# Shaping a minibinder against a transcriptional repressor

The target, a transcriptional repressor from Actinomycetota (possibly one domain of it): MTTGSRGPEKRRNSSRRNLILEHLQGVDRFLSSQEIHKQMKSRGESLGLATVYRQLEILVDEGHLDSIVSPQGEKLFRHCGVDESHHHHIICRKCGMTRQIEISEVEEMAELAAKRYKFTEVTHNLEIFGLCEKCS

The starting binder, 90 residues long: QSSNAEKMIKFFEAILEYNSDLSSKQKFLLRAMIQYFRRNPDASLKETKSEFFPDDDDDDDDDDAALRAAFDSFISEFADNSDALRLLLQ

Here is the predicted structure of the unmutated complex.
Amino acid sequence: MTTGSRGPEKRRNSSRRNLILEHLQGVDRFLSSQEIHKQMKSRGESLGLATVYRQLEILVDEGHLDSIVSPQGEKLFRHCGVDESHHHHIICRKCGMTRQIEISEVEEMAELAAKRYKFTEVTHNLEIFGLCEKCS
Amino acid sequence: QSSNAEKMIKFFEAILEYNSDLSSKQKFLLRAMIQYFRRNPDASLKETKSEFFPDDDDDDDDDDAALRAAFDSFISEFADNSDALRLLLQ
Repeated sequence: MTTGSRGPEKRRNSSRRNLILEHLQGVDRFLSSQEIHKQMKSRGESLGLATVYRQLEILVDEGHLDSIVSPQGEKLFRHCGVDESHHHHIICRKCGMTRQIEISEVEEMAELAAKRYKFTEVTHNLEIFGLCEKCS
Repeated sequence: QSSNAEKMIKFFEAILEYNSDLSSKQKFLLRAMIQYFRRNPDASLKETKSEFFPDDDDDDDDDDAALRAAFDSFISEFADNSDALRLLLQ
């Protein structure tokens, strides 16, 4: 947001951005925008789903949220922790329960491929989806 | 069976794939609409619009007005082209 754009609507959008961020800070799960919208609506917030989608994209761009794509092609969102290290997740596709995992073999494979093919600044993504103990 | 939602999803996916003039906000809206109808295949268009753009939401900046107009335009395009899309998908 810029000083030249500061009107009542921009202040309201900043407040709604913070409401969404605060909500996700209290939930440690990957959730779809619809799930986030439904949870906030059940708490008495009147945000539209279009607003929720817009603010989630802004929050991801600002580095406050992680975003992944489920096997069904749906974007899921979770608050970023204070840990800035690279990490991967295992995620319950039913309830969104998430655990951070480390798979050192994947990191080693990425490093070996970068060296072998002479690439720099490489990145990779890995998320594992399944059913948690409660959803099995 | 829930063929109306399937038809809409396929139509919106085709717009995402083949229309190169979409803004990033329009692309996000289409993806949001696709995901919504996947989760809510029986939702009416009126219910869907109310979920995206509630009337009592004080969120009427220029971006919201443009997104509301884009929503209506995508729905109108689907309605105008549903028979043609059905034939393409046979």

The site is mostly helical. Target residues L49, A50 and Y53 offer nonpolar surface, while Q34, E35, E57, D61 and E74 are polar or acidic, and R12, R16, K41 and R54 carry positive charge. The binder meets them with helices 2 and 3, an aspartate-rich loop and the start of helix 4.

All structures and binding effects described here are computed predictions, not measurements. Each mutant is made from the current lead, the best design so far, and compared with it.

## Helices 2 and 3

What does Y36R do? Y36, on binder helix 2, rests against target Q34 and L49. The mutant scores below the current lead, which is still the starting design, and its position on the target is uncertain. A flexible, charged arginine is probably a poor substitute for a ring beside leucine.

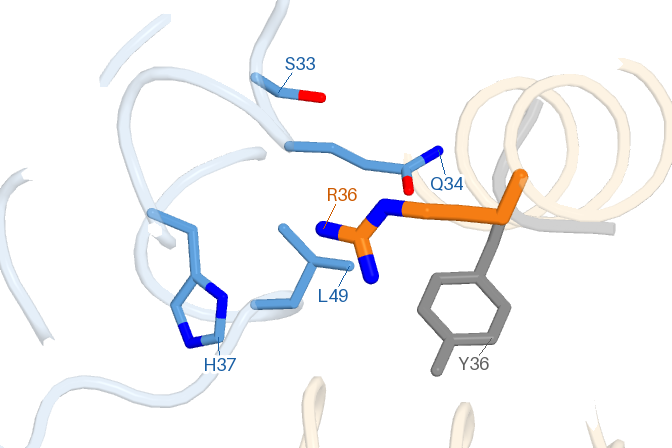
Y36R near target Q34 and L49, with the mutant laid onto the earlier pose, the old side chain gray, the new one orange and target residues blue. The close-ups each come from a single predicted structure, whose polar contacts are dashed; the text counts only contacts that most of the models share.

How does F28Y fare? The phenylalanine, also on helix 2, lies against target E57. This replacement scores below the lead. The new ring contacts target Y53 instead, which suggests that the added hydroxyl shifts it without finding a hydrogen-bond partner.

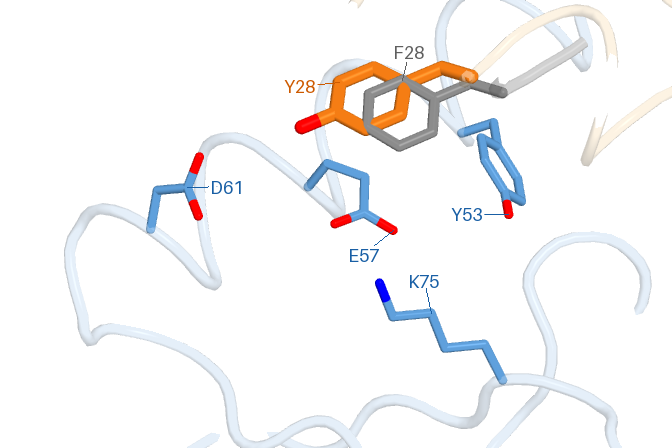
F28Y with target Y53, E57, D61 and K75.

What happens with E51L? On binder helix 3, E51 forms a salt bridge with target K41 and a backbone-to-backbone hydrogen bond with target L49. The mutant scores far below the lead, with no reliable placement. Leucine keeps the backbone groups but cannot pair with lysine, so the missing charge is a likely cause.

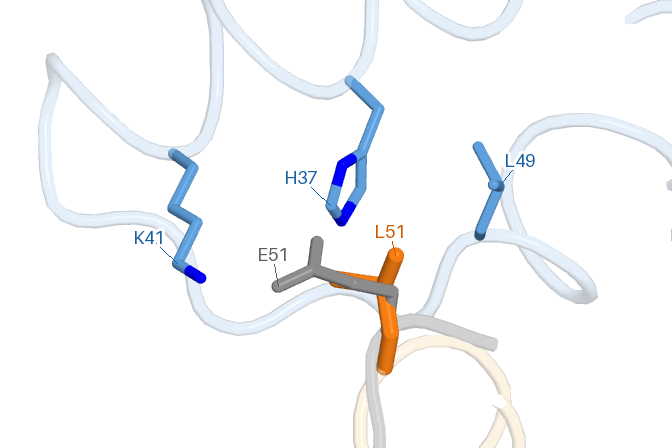
E51L with target H37, K41 and L49.

And E51G? This removes the side chain that reaches target K41 altogether. It too scores far below the lead and cannot be placed with confidence. Glycine may loosen the helix, but the lost carboxylate is what both replacements share.

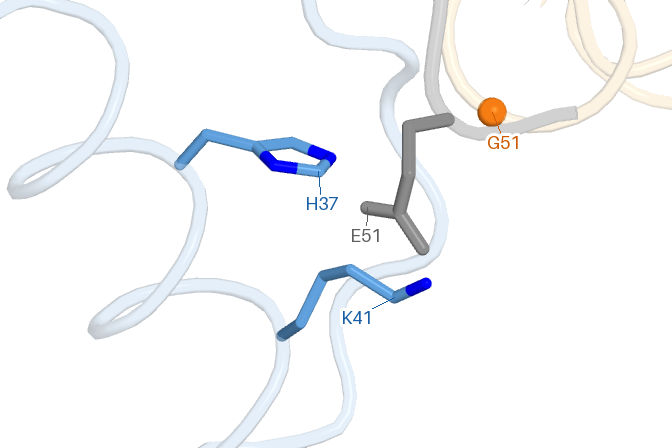
E51G with target H37 and K41.

## Across the interface

What comes of combining R39D, D59K and D64Y? Binder R39, on helix 2, touches target Q34 and forms salt bridges with E35 and E74. Binder D59 in the loop pairs with target R16, and D64 on helix 4 with target R54. Together the replacements score below the lead, leaving the pose in doubt. Each reverses or removes a complementary charge, though their effects cannot be separated.

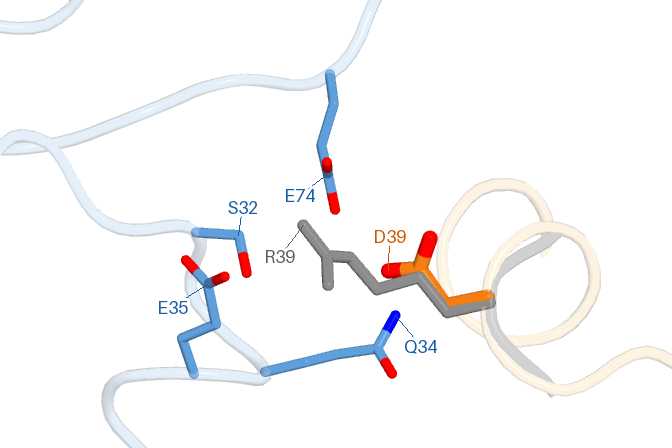
R39D near target S32, Q34, E35 and E74, with the mutant laid onto the earlier pose.

What about F28G, A32V and F52Y together? Binder F28 contacts target E57, and A32, a turn along helix 2, contacts target Y53. F52, on helix 3, covers target L49 and A50 and hydrogen-bonds to both through the backbone. The result is a score far below the lead, and no dependable pose. Lost packing at 28, crowding at 32 or the hydroxyl at 52 could each contribute.

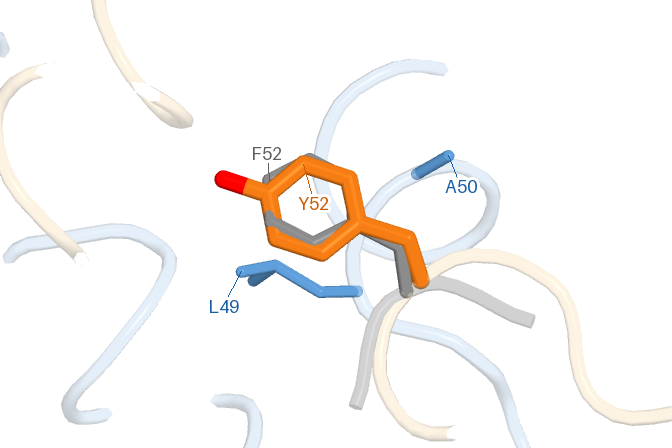
F52Y with target L49 and A50.

Where do R38E, P54K and D63E leave the design? The binder's loop residue P54 sits against target G48, while R38 (helix 2) and D63 (helix 4) have no lasting contact with the target. The mutant scores below the lead, and its binding mode is unclear. Losing the rigid proline may matter, but nothing isolates it.

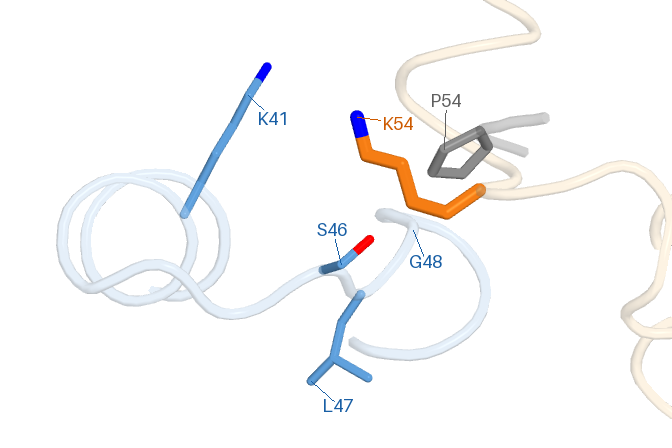
P54K with target K41, S46, L47 and G48.

## Helix 2 opposite target Y53

What is the effect of Q35D? Binder Q35 makes a hydrogen bond involving the backbone with target Q34 and touches target E74. The mutant scores above the current lead and takes its place. D35 keeps that bond, adds hydrogen bonds to target Q34 and Y53, and nestles against Y53. These gains apparently outweigh the like charge of nearby E74 and the loss of binder F52's backbone bond to target L49.

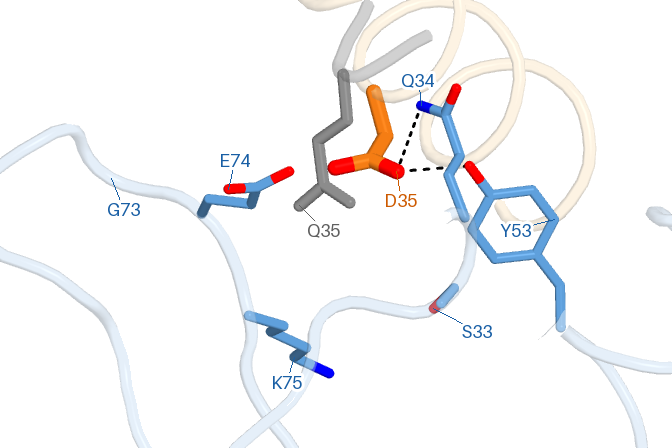
Q35D with target Q34, Y53 and E74.

What does F28I bring? In the new lead, binder F28 lies against target Y53, R54 and E57. Isoleucine scores above it and is carried forward. I28 keeps contact with Y53 and E57, and the surroundings adjust: binder F52 regains its backbone bond to target L49 but leaves Y53, and binder D35 gives up its added bond to target Q34. A compact, branched side chain may let the helix settle better than either aromatic ring does.

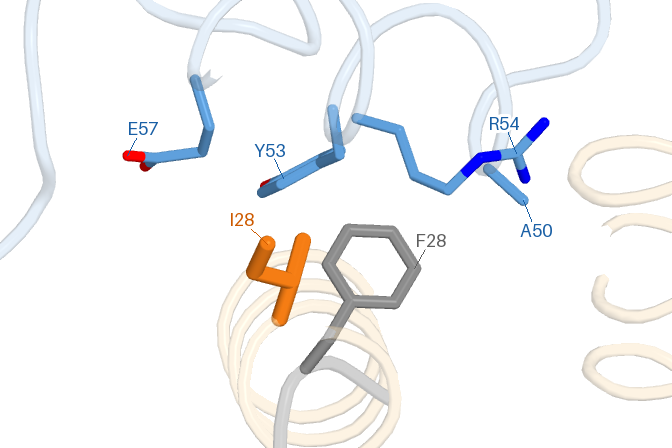
F28I with target A50, Y53, R54 and E57.

## The loop, helix 4 and the charged rim

How does D60Q compare? The binder's D60, in the acidic loop, only grazes target R12. The mutant scores far below the lead. Q60 has no persistent partner, binder D35 no longer leans on target Y53, and binder R39 loses a hydrogen bond to target S32. The local contacts do not explain so large a drop, although the loop's charge or shape may be involved.

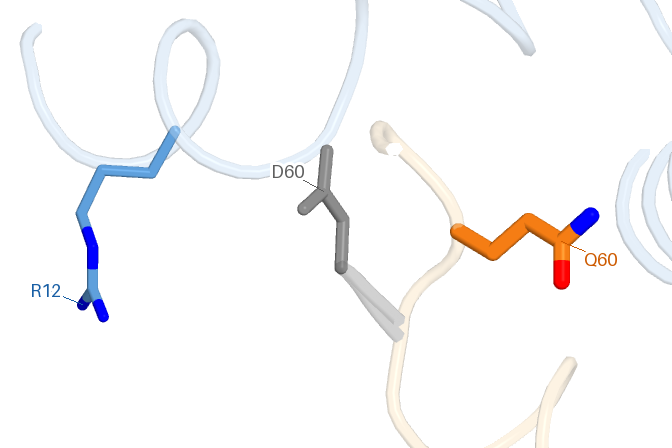
D60Q with target R12.

What follows from F53Y? Binder F53, at the start of the loop, rests on target A50. Tyrosine scores far below the lead. It still touches A50, and binder D57 gains contacts with target L47 and G48, but binder D35 again loses its packing against target Y53. The hydroxyl may nudge the binder out of position, though the contacts alone do not settle this.

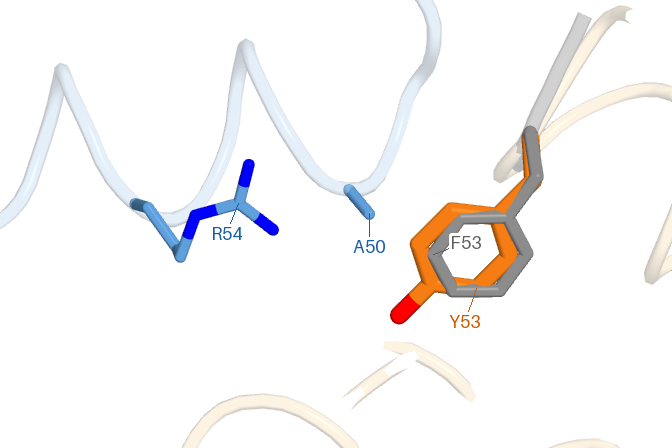
F53Y with target A50 and R54.

What do S24R, L67D and F74Y do together? Binder L67, on helix 4, lies against target R54, whereas S24 (helix 2) and F74 (helix 4) make no sustained contact with the target. This mutant scores above the lead, and all three replacements are kept. R24 forms salt bridges with target E57 and D61, and binder D67 and D63 both pair with target R54. Y74 stays out of contact, and binder F52 loses its backbone bond to target A50. Charge matching is the likely benefit, but no single replacement can take the credit.

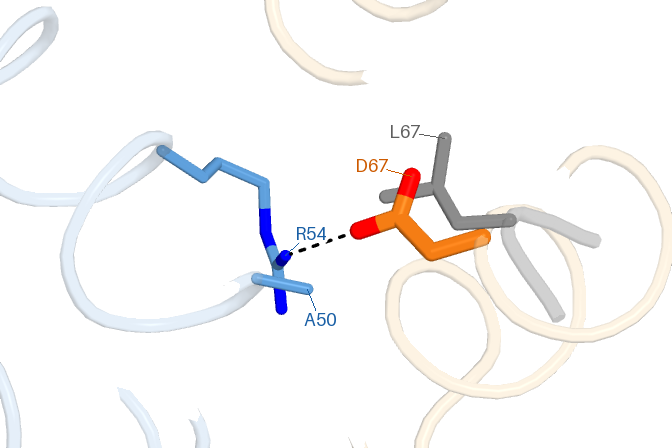
L67D with target A50 and R54.

What changes with D57E? In the binder's loop, D57 forms a salt bridge with target R16. The mutant scores level with the lead, so aspartate stays. The longer side chain keeps the bridge, touches target S46 and L47, and hydrogen-bonds to T51 and the backbone of G48. Meanwhile binder D63 loses its bridge to target R54, so gains and losses may cancel.

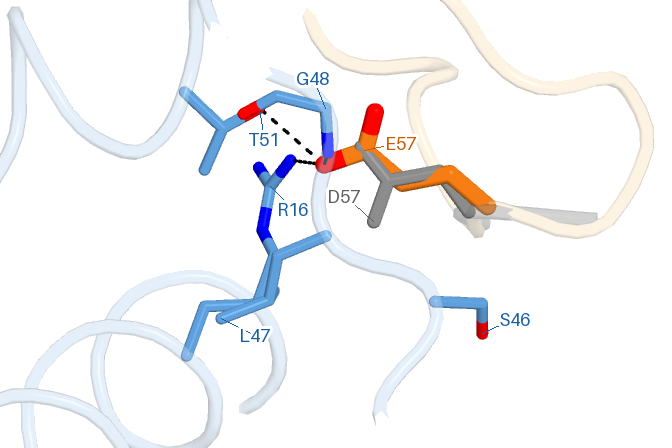
D57E with target R16, S46, L47, G48 and T51.

## Along helix 2 and the acidic stretch

What is the result of I28F, D35Q and R39K? Binder I28 and D35 both contact target Y53, and binder R39 touches target Q34, hydrogen-bonds to S32 and pairs with E74. The combination scores far below the lead. K39 reproduces the arginine's contacts, but neither F28 nor Q35 engages Y53. Undoing the earlier replacements at 28 and 35 probably accounts for much of the drop, though lysine is not tested alone.

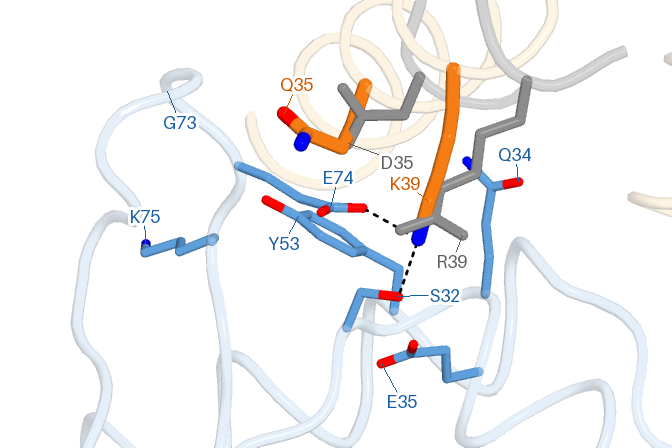
D35Q and R39K with target S32, Q34, E35, Y53 and E74.

What does D58G do? The binder's loop residue D58 lies against target R12. This mutant scores about even with the lead and is not adopted. Glycine gives up the contact, which therefore seems to contribute little.

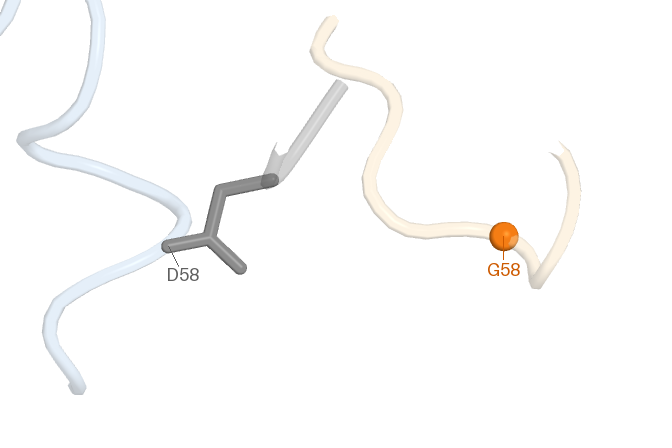
D58G, with the old binder laid onto the new pose and no target residue close enough to draw.

How about D67E? Binder D67 forms a salt bridge with target R54. Glutamate scores neither clearly above nor below the lead, which stays unchanged. E67 keeps the bridge and adds packing against R54, while binder D63 loses its hold on that arginine. Either acid appears able to serve here.

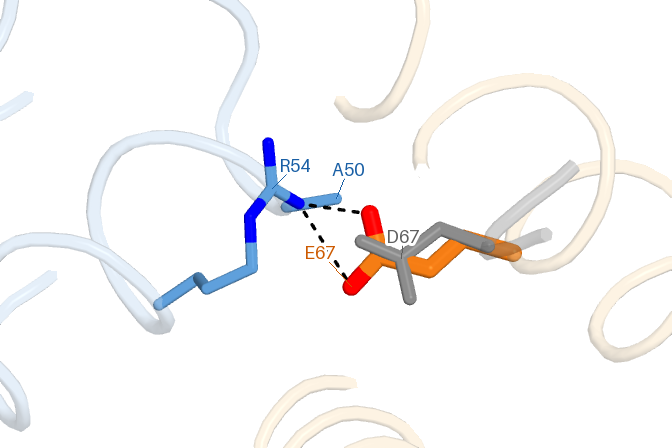
D67E with target A50 and R54.

And A32I? The small A32 of binder helix 2 sits against target Y53. The replacement scores far below the lead. I32 reaches target L49 as well as Y53, but binder D35 loses both its hydrogen bond and its packing with Y53, and binder F52 comes away from target A50. The extra bulk probably wedges the surfaces apart.

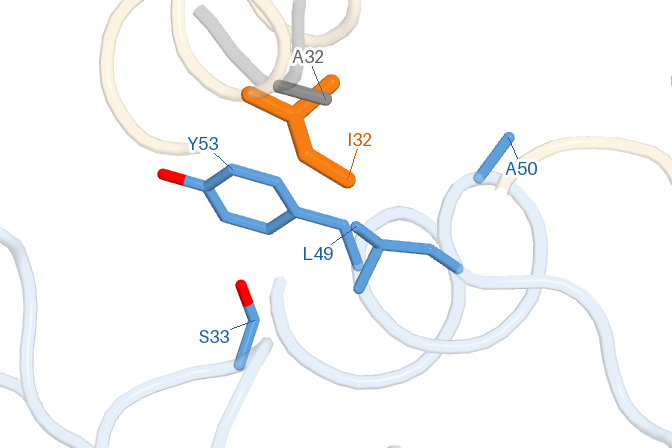
A32I with target S33, L49, A50 and Y53.

## The whole interface

The best design carries S24R, F28I, Q35D, L67D and F74Y. It scores far above the starting binder, and its interface is predicted with confidence.

Its sequence: QSSNAEKMIKFFEAILEYNSDLSRKQKILLRAMIDYFRRNPDASLKETKSEFFPDDDDDDDDDDAADRAAFDSYISEFADNSDALRLLLQ

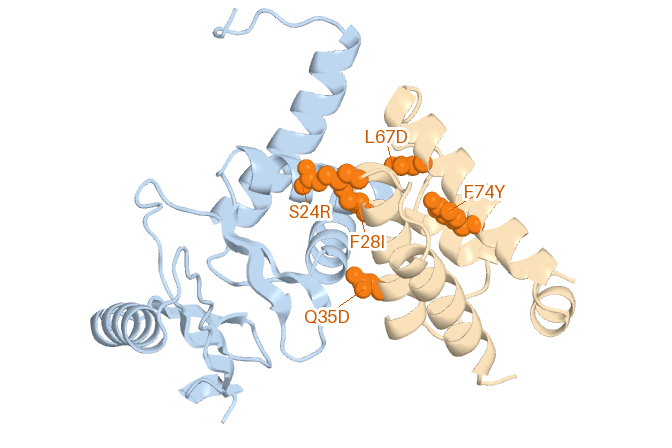
The final complex, with the target pale blue, the binder pale orange and side chains that differ from the start as orange spheres.

The predictions favor a close fit around target Y53, with compact isoleucine at binder position 28, small alanine at 32 and a short, hydrogen-bonding aspartate at 35. Beside these, binder Y36, F52 and F53 cover target L49 and A50 with aromatic rings, and the backbone of helix 3 bonds to that of L49.

Around this core they favor complementary charges. The clearest case is the acid at binder 51, facing target K41. Acids at binder 57 and 67 face target R16 and R54, and either aspartate or glutamate serves. Positive residues at binder 24, toward target E57 and D61, and at 39, toward target E74, fit the same pattern, as do the acids at binder 63 and 64, but these are only varied in combination.

The predictions argue against bulk at binder 32, tyrosine at 28 or 53, arginine at 36, and losing the acid at 51 or 60, although the one at 58 appears dispensable. Added contacts do not by themselves improve predicted binding, and several of the largest drops coincide with binder D35 losing contact with target Y53.